Side-chain substitutions in a minibinder against a Vagococcus iron-sulfur cluster biosynthesis protein

A site made largely of loops, where acidic side chains and backbone polar groups lie among a few hydrophobic residues, poses a problem of solvation: whatever polar group a binder covers loses water and needs another partner. Such a site is offered by the target here, an iron-sulfur cluster biosynthesis family protein from Vagococcus. All structures are computed rather than measured, and each change in binding reflects how a structure prediction model rates that mutant's interface.

The target sequence is: MRLTITEAVLEKLGEKITPDAALYLDFIDGDSPGYQGAISCTLAVAFRFLIVTEDKEQPAFDLYQTKLTSNVGEIGVKASSLRYLEDEMRLDFNPSTYRYQLKGDSGILADQVAIECM

The 65-residue starting minibinder is: QRLSPRERERALLLFFILARLYLKKNGRMDAAFYRRIRSYLEKWGFSEREYERFIRRFREALRAQ

The two are predicted to dock like this:
Amino acid sequence: MRLTITEAVLEKLGEKITPDAALYLDFIDGDSPGYQGAISCTLAVAFRFLIVTEDKEQPAFDLYQTKLTSNVGEIGVKASSLRYLEDEMRLDFNPSTYRYQLKGDSGILADQVAIECM
Amino acid sequence: QRLSPRERERALLLFFILARLYLKKNGRMDAAFYRRIRSYLEKWGFSEREYERFIRRFREALRAQ
Repeated sequence: MRLTITEAVLEKLGEKITPDAALYLDFIDGDSPGYQGAISCTLAVAFRFLIVTEDKEQPAFDLYQTKLTSNVGEIGVKASSLRYLEDEMRLDFNPSTYRYQLKGDSGILADQVAIECM
Repeated sequence: QRLSPRERERALLLFFILARLYLKKNGRMDAAFYRRIRSYLEKWGFSEREYERFIRRFREALRAQ
């Protein structure tokens, strides 16, 4: 399972992705850091791309043991999130809406992805 | 800052991506380009020899296009 970060996204985020960062694609639910008890169907944004440089050892990240391959290294996901993902995905930027999008072979998987540095 | 062996491998991939993006924005490999890339590698603990090897590989990759 692969996530490609497009050139458009890298132009916006490249320097934020540091060599020591832990990277996650997070389908946001009650198990996600900062969203304890949250229900994903009530959130305005269902996905976030996490760039973590501080507190990387916090217990909430223990759930993100499944790894995607990518052009920027390994990206952690929760096993429970796999049902929403596809084998070949892209994190892309839509300049018309000024939004990040998660795309797969079937089309747009999420029309808005939050970028979060922590 | 010290990187683990796995982090060092990822760092070189990221440096290659960033160098390519910066070259595209800057338009040429001038002194400012080399200084920026060198400074970034030094920040993450890469030696002058590793920088020189990186630049050589980067130039070779550009020629292959």

In the starting model, the binder's first helix runs from the target's Pro19 and Asp20, past its Ile17 and Val72, to a target helix bearing Glu7, Leu10 and Glu11. The binder's second helix contributes Arg36 and Trp44. Each mutant is made from the best binder so far, the incumbent, and its substitutions are carried forward only if it comes out ahead.

The first mutant, W44M, comes out behind in the prediction. Trp44 lies against target Thr18, Pro19 and Asp20, and with methionine there the binder cannot be placed reliably. A flexible chain is probably a poor replacement for a broad ring over this loop.

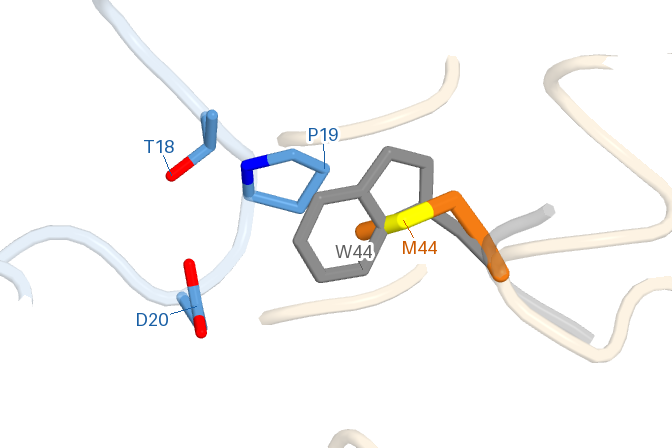
W44M, superposed on the earlier design's pose beside target Thr18, Pro19 and Asp20, with the old side chain gray, the new one orange and target residues blue. The close-ups each come from a single predicted structure, whose polar contacts are dashed; the text follows the consensus of the predictions, so the two can differ.

Pairing L14F with R20D in the first helix also leaves the design behind. Leu14 touches target Ile17 and Val72, and Arg20 forms a salt bridge with target Glu7. The mutant's placement is uncertain; crowding by phenylalanine or repulsion between carboxylates could be responsible.

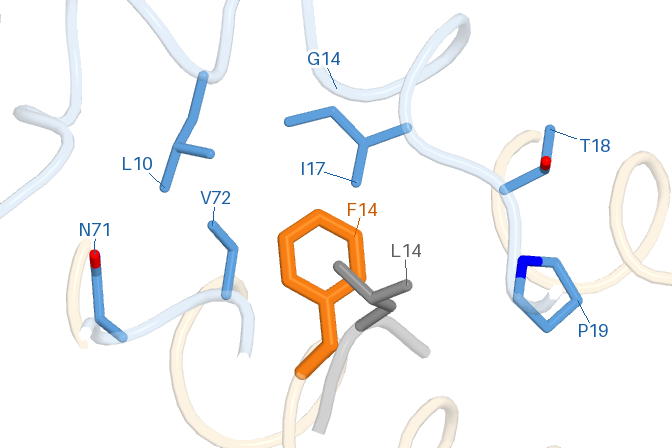
L14F among target residues including Ile17, Pro19 and Val72.

With L3A and L14Q, the prediction again falls behind the incumbent, and no dependable binding mode emerges. Alanine shortens a binder loop residue that rests on target Pro19 and Asp20, while glutamine brings an amide to the hydrophobic Ile17 and Val72 of the target. Either may cost nonpolar contact.

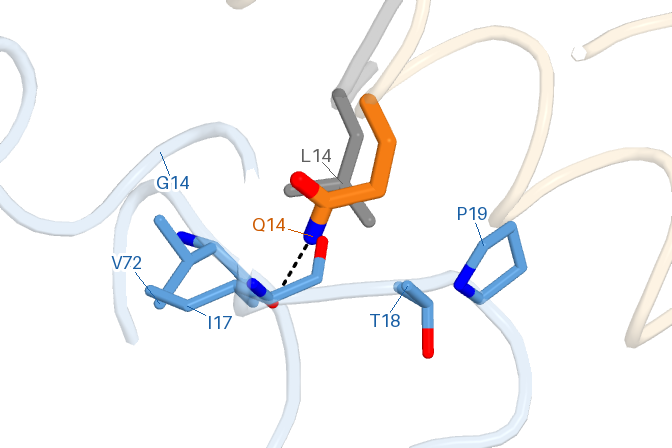
L14Q with target Gly14, Ile17, Thr18, Pro19 and Val72.

R20F comes out level. The salt bridge to target Glu7 disappears, phenylalanine finds no lasting partner, and binder Leu18 loses touch with target Glu15. The bridge therefore appears dispensable, and the starting design remains the incumbent.

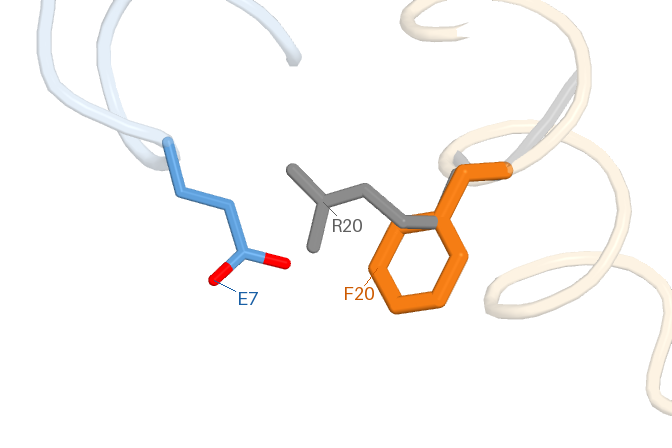
R20F beside target Glu7.

The mutant carrying L3A, A11E and K24R finishes behind. In the incumbent, Leu3 and Ala11 both touch target Pro19, and Lys24 pairs with target Glu7 and Glu11. The new contacts cannot be read with confidence. Arginine preserves the charge, so the trimmed leucine or a carboxylate against proline seems the likelier cause.

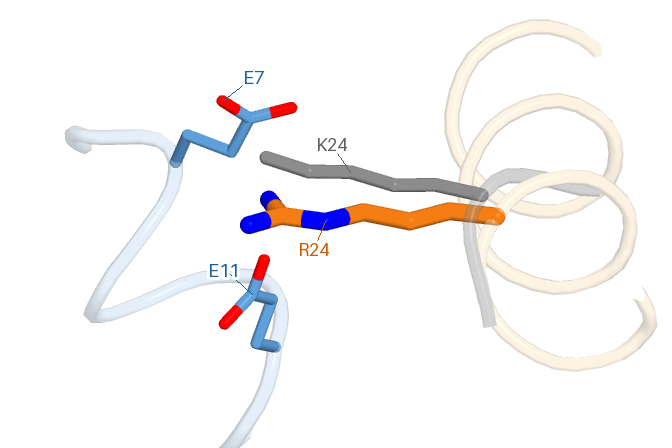
K24R, superposed on the earlier pose, with target Glu7 and Glu11.

L18Y comes out far ahead in the prediction and becomes the incumbent. Leu18, in the first helix, lies against target Gly14 and Glu15; tyrosine keeps the Glu15 contact and adds a hydrogen bond to the backbone of target Ile17. A ring tipped with a hydroxyl plausibly suits this loop because it covers surface while satisfying a backbone polar group. Nearby, binder Arg10 shifts a backbone hydrogen bond from target Pro19 to Val72 and reaches target Leu23, and binder Leu14 gains contact with target Thr18.

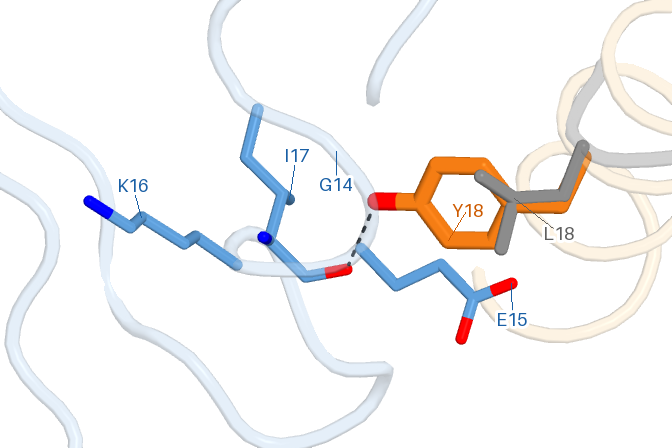
L18Y with target Gly14, Glu15, Lys16 and Ile17.

Together, L3N, L13T and R36M put the design far behind. Asn3 gives up leucine's contact with target Pro19, and Met36 only grazes target Glu15, with which arginine forms a salt bridge. Binder Glu7 also loses its bridge to target Lys56. Position 13 merely brushes target Asn71 before and after, which points toward the other two substitutions without separating them.

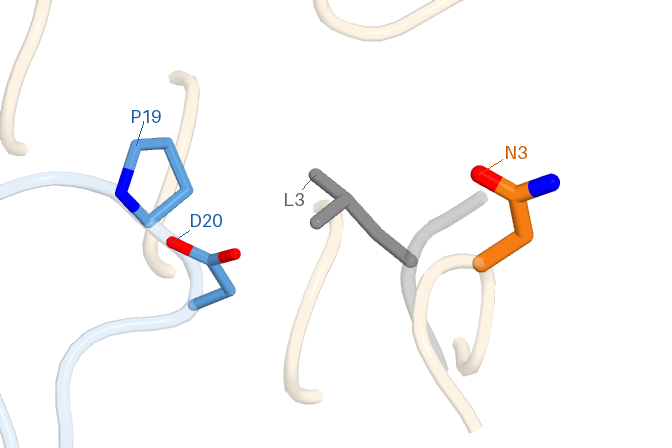
L3N beside target Pro19 and Asp20.

R10I alone falls far behind. From the first helix, Arg10 hydrogen-bonds to the backbone of target Ala21 and Val72 and leans on target Leu23. The short, branched side chain of isoleucine cannot donate hydrogen bonds, which may be why the model finds no convincing arrangement.

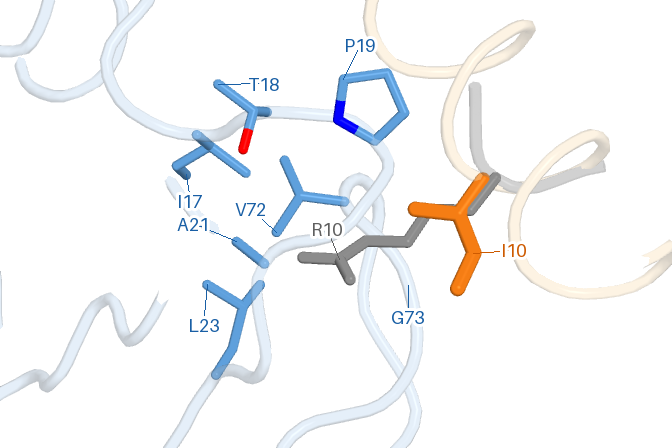
R10I, superposed on the earlier pose, near target Ala21, Leu23 and Val72.

The combination of R6N and Y40H ties with the incumbent and is set aside. Asn6, in the first helix, loses a salt bridge to target Glu74, whereas His40, in the second, stays against target Glu15 and adds a hydrogen bond to it. The effects may cancel, or both may be small.

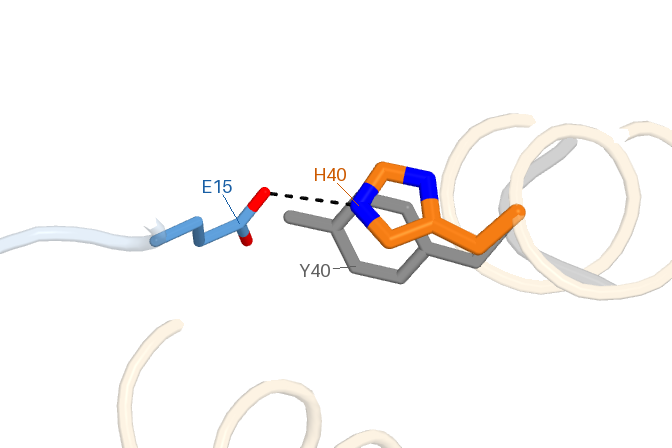
Y40H beside target Glu15.

A mutant with L14N, R36N and W44Y comes out far behind and has no trustworthy placement. It makes position 14 polar where leucine touches target Ile17, Thr18, Pro19 and Val72, removes the charge paired with target Glu15, and shrinks the ring over target Pro19. Any of these could contribute.

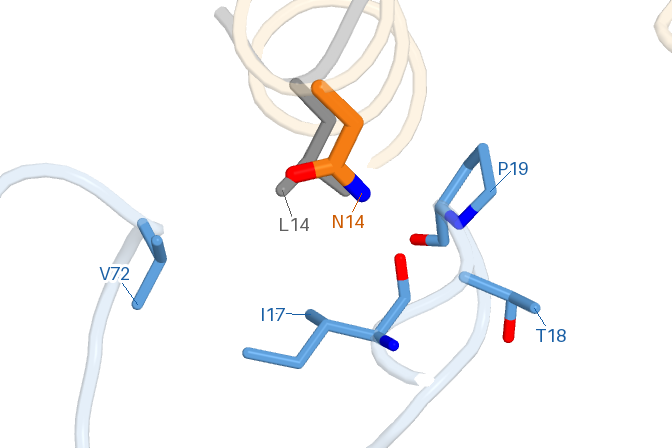
L14N, superposed on the earlier pose, with target Ile17, Thr18, Pro19 and Val72.

L12E with Y40L moves ahead in the prediction, and both are kept. Position 12, in the first helix, has no persistent target contact in either form, and Leu40 rests on target Glu15 as tyrosine does. Binder Glu7 and Arg10 gain contact with target Pro19 while binder Phe15 loses it, and Trp44 releases target Thr18 and Asp20. These exchanges do not clearly explain the gain.

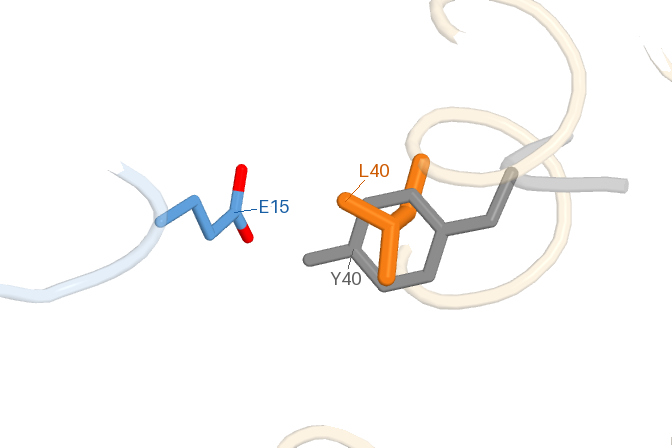
Y40L beside target Glu15.

Repeated on this incumbent, W44M lands far behind, again without a reliable binding mode. Trp44 now touches only target Pro19, so its value seems to lie in covering that residue, consistent with the favorable stacking of aromatic rings on proline.

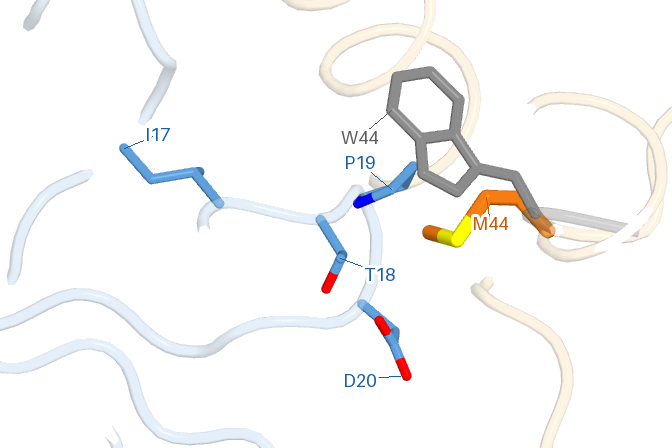
W44M, superposed on the earlier pose, with target Ile17, Thr18, Pro19 and Asp20.

The substitutions A11G, L13R and K43R jointly come out ahead, giving a new incumbent. In the second helix, Arg43 forms a salt bridge with target Glu15, whereas lysine has no steady partner. Gly11 only skims target Pro19, and Arg13 gives up leucine's contact with target Val72. Elsewhere, binder Leu3 regains target Asp20, Arg10 leaves target Leu23, and Lys24 loses its bridge to target Glu11. The new ion pair is a plausible source of the gain, but no mutant isolates it.

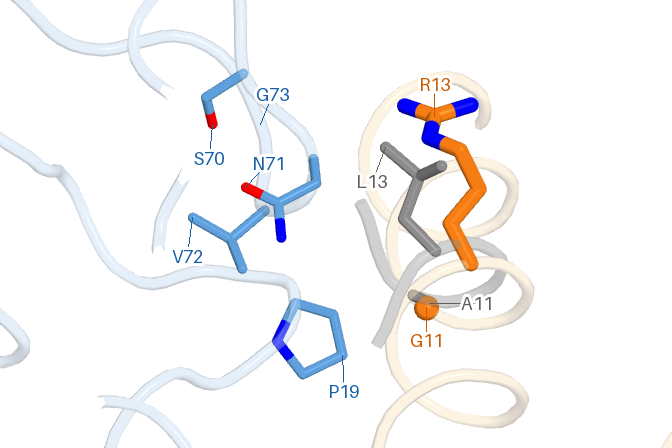
L13R and A11G with target Pro19, Ser70, Asn71, Val72 and Gly73.

E7Q, in the binder's first helix, leaves the prediction essentially unchanged. Glutamine lies against target Pro19 and Asp20 just as glutamate does, suggesting that this contact does not need the charge.

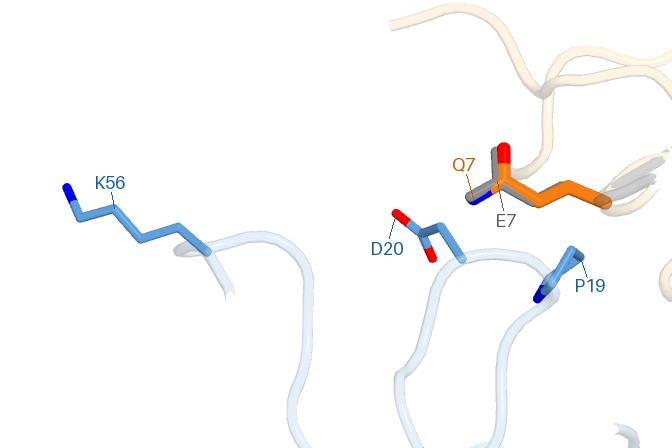
Binder substitution E7Q with target Pro19, Asp20 and Lys56.

R10Q drops far behind. Glutamine still touches target Pro19 and bonds to the backbone of target Val72, but it loses arginine's hydrogen bonds to target Pro19 and Ala21 and its contact with target Gly73. Binder Tyr22 and Leu3 also part from target Glu15 and Asp20, respectively, although the bridge to target Lys56 returns. Taken with R10I, this suggests that the site needs arginine's reach and multiple donors.

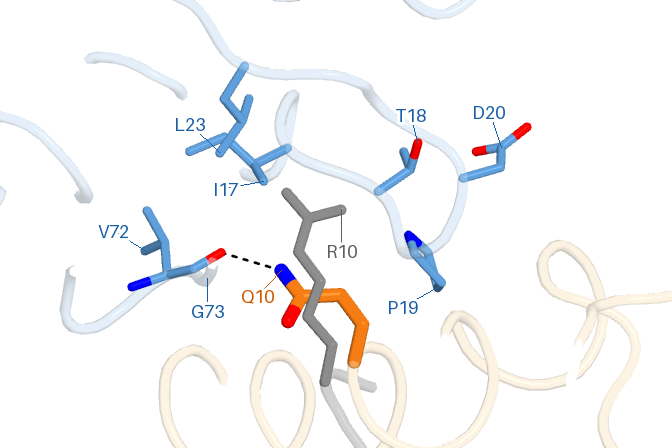
R10Q among target residues including Pro19, Val72 and Gly73.

Combining R10I, L14V and Y18R gives a mutant that trails far behind and cannot be confidently positioned. It replaces the side chains that bond to the target's backbone and shortens the leucine between them. Since R10I alone is very costly in an earlier incumbent, little can be inferred about the other two.

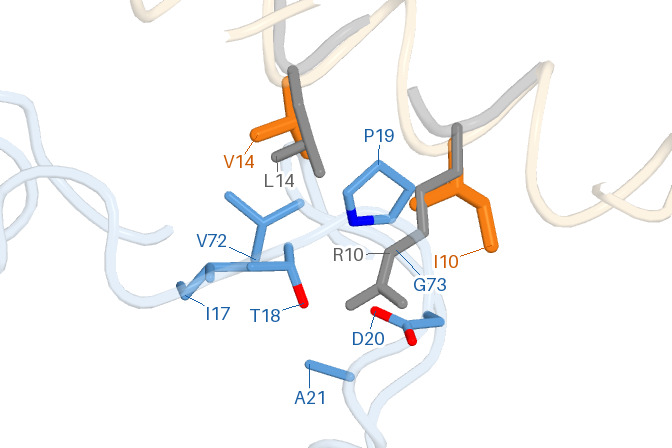
R10I and L14V, superposed on the earlier pose, near target Ile17, Pro19, Ala21 and Val72.

Y22R draws level and is not kept. This first-helix tyrosine touches and hydrogen-bonds to target Glu15, and arginine forms a salt bridge there instead. Either way of engaging the carboxylate appears to serve.

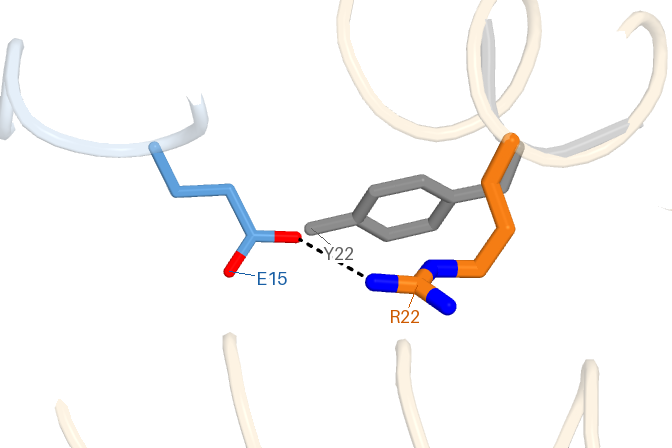
Y22R beside target Glu15.

With E7N and L14W, the design comes out far behind, its placement unresolved. Asparagine shortens the side chain that meets target Pro19 and Asp20, and tryptophan may be too large for leucine's place against target Ile17 and Val72. Their effects cannot be separated.

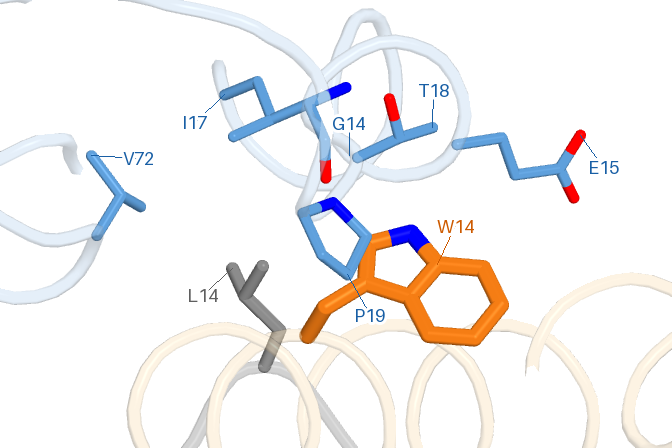
L14W among target residues including Ile17, Thr18, Pro19 and Val72.

Q1L finishes even with the incumbent. At the binder's amino terminus, glutamine has no stable contact and leucine only brushes target Asp20. Binder Tyr22 loses its hold on target Glu15 at no evident cost.

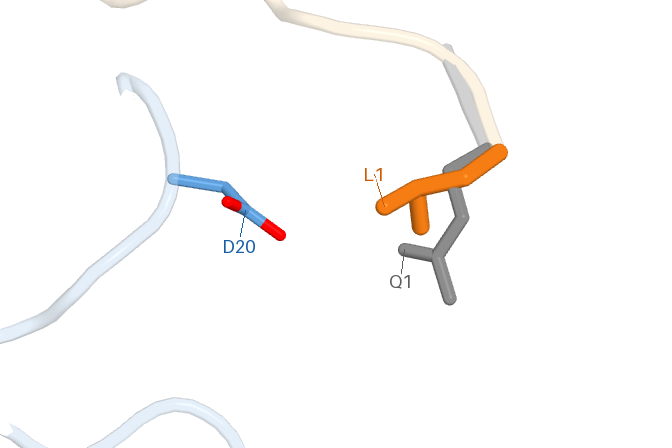
Q1L beside target Asp20.

The best design overall thus carries A11G, L12E, L13R, L18Y, Y40L and K43R. It comes out far ahead of the start in the prediction, with a confidently modelled interface.

Its sequence is: QRLSPRERERGERLFFIYARLYLKKNGRMDAAFYRRIRSLLERWGFSEREYERFIRRFREALRAQ

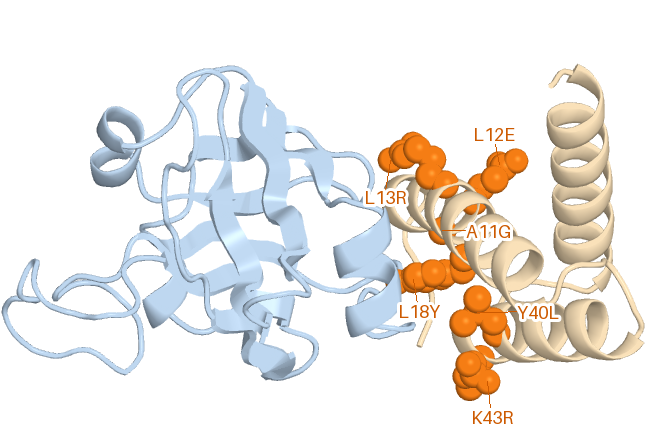
The final complex, with the target pale blue, the binder pale orange and side chains that differ from the start as orange spheres.

The predictions favor a binder that supplies hydrogen bonds to the target's loop backbone while covering the nonpolar residues beside it. The firmest evidence, from single substitutions, supports arginine at binder position 10 for the backbone of target Pro19, Ala21 and Val72, tyrosine at 18 for the backbone of target Ile17, and tryptophan at 44 over target Pro19. A medium-sized aliphatic residue also seems preferred at 14, since every mutant replacing that leucine falls behind, although each carries other substitutions.

Around target Glu15, the favored design places Tyr22, Arg36, Leu40 and Arg43, combining packing with hydrogen bonding and positive charge. Binder positions 1, 7, 20 and 22 each tolerate a single substitution and appear to offer some freedom. The changes to avoid, on these predictions, are shortening Arg10 or removing its donors, exchanging the Trp44 ring for a flexible chain, and probably making position 14 polar or bulky or removing the charge at 36.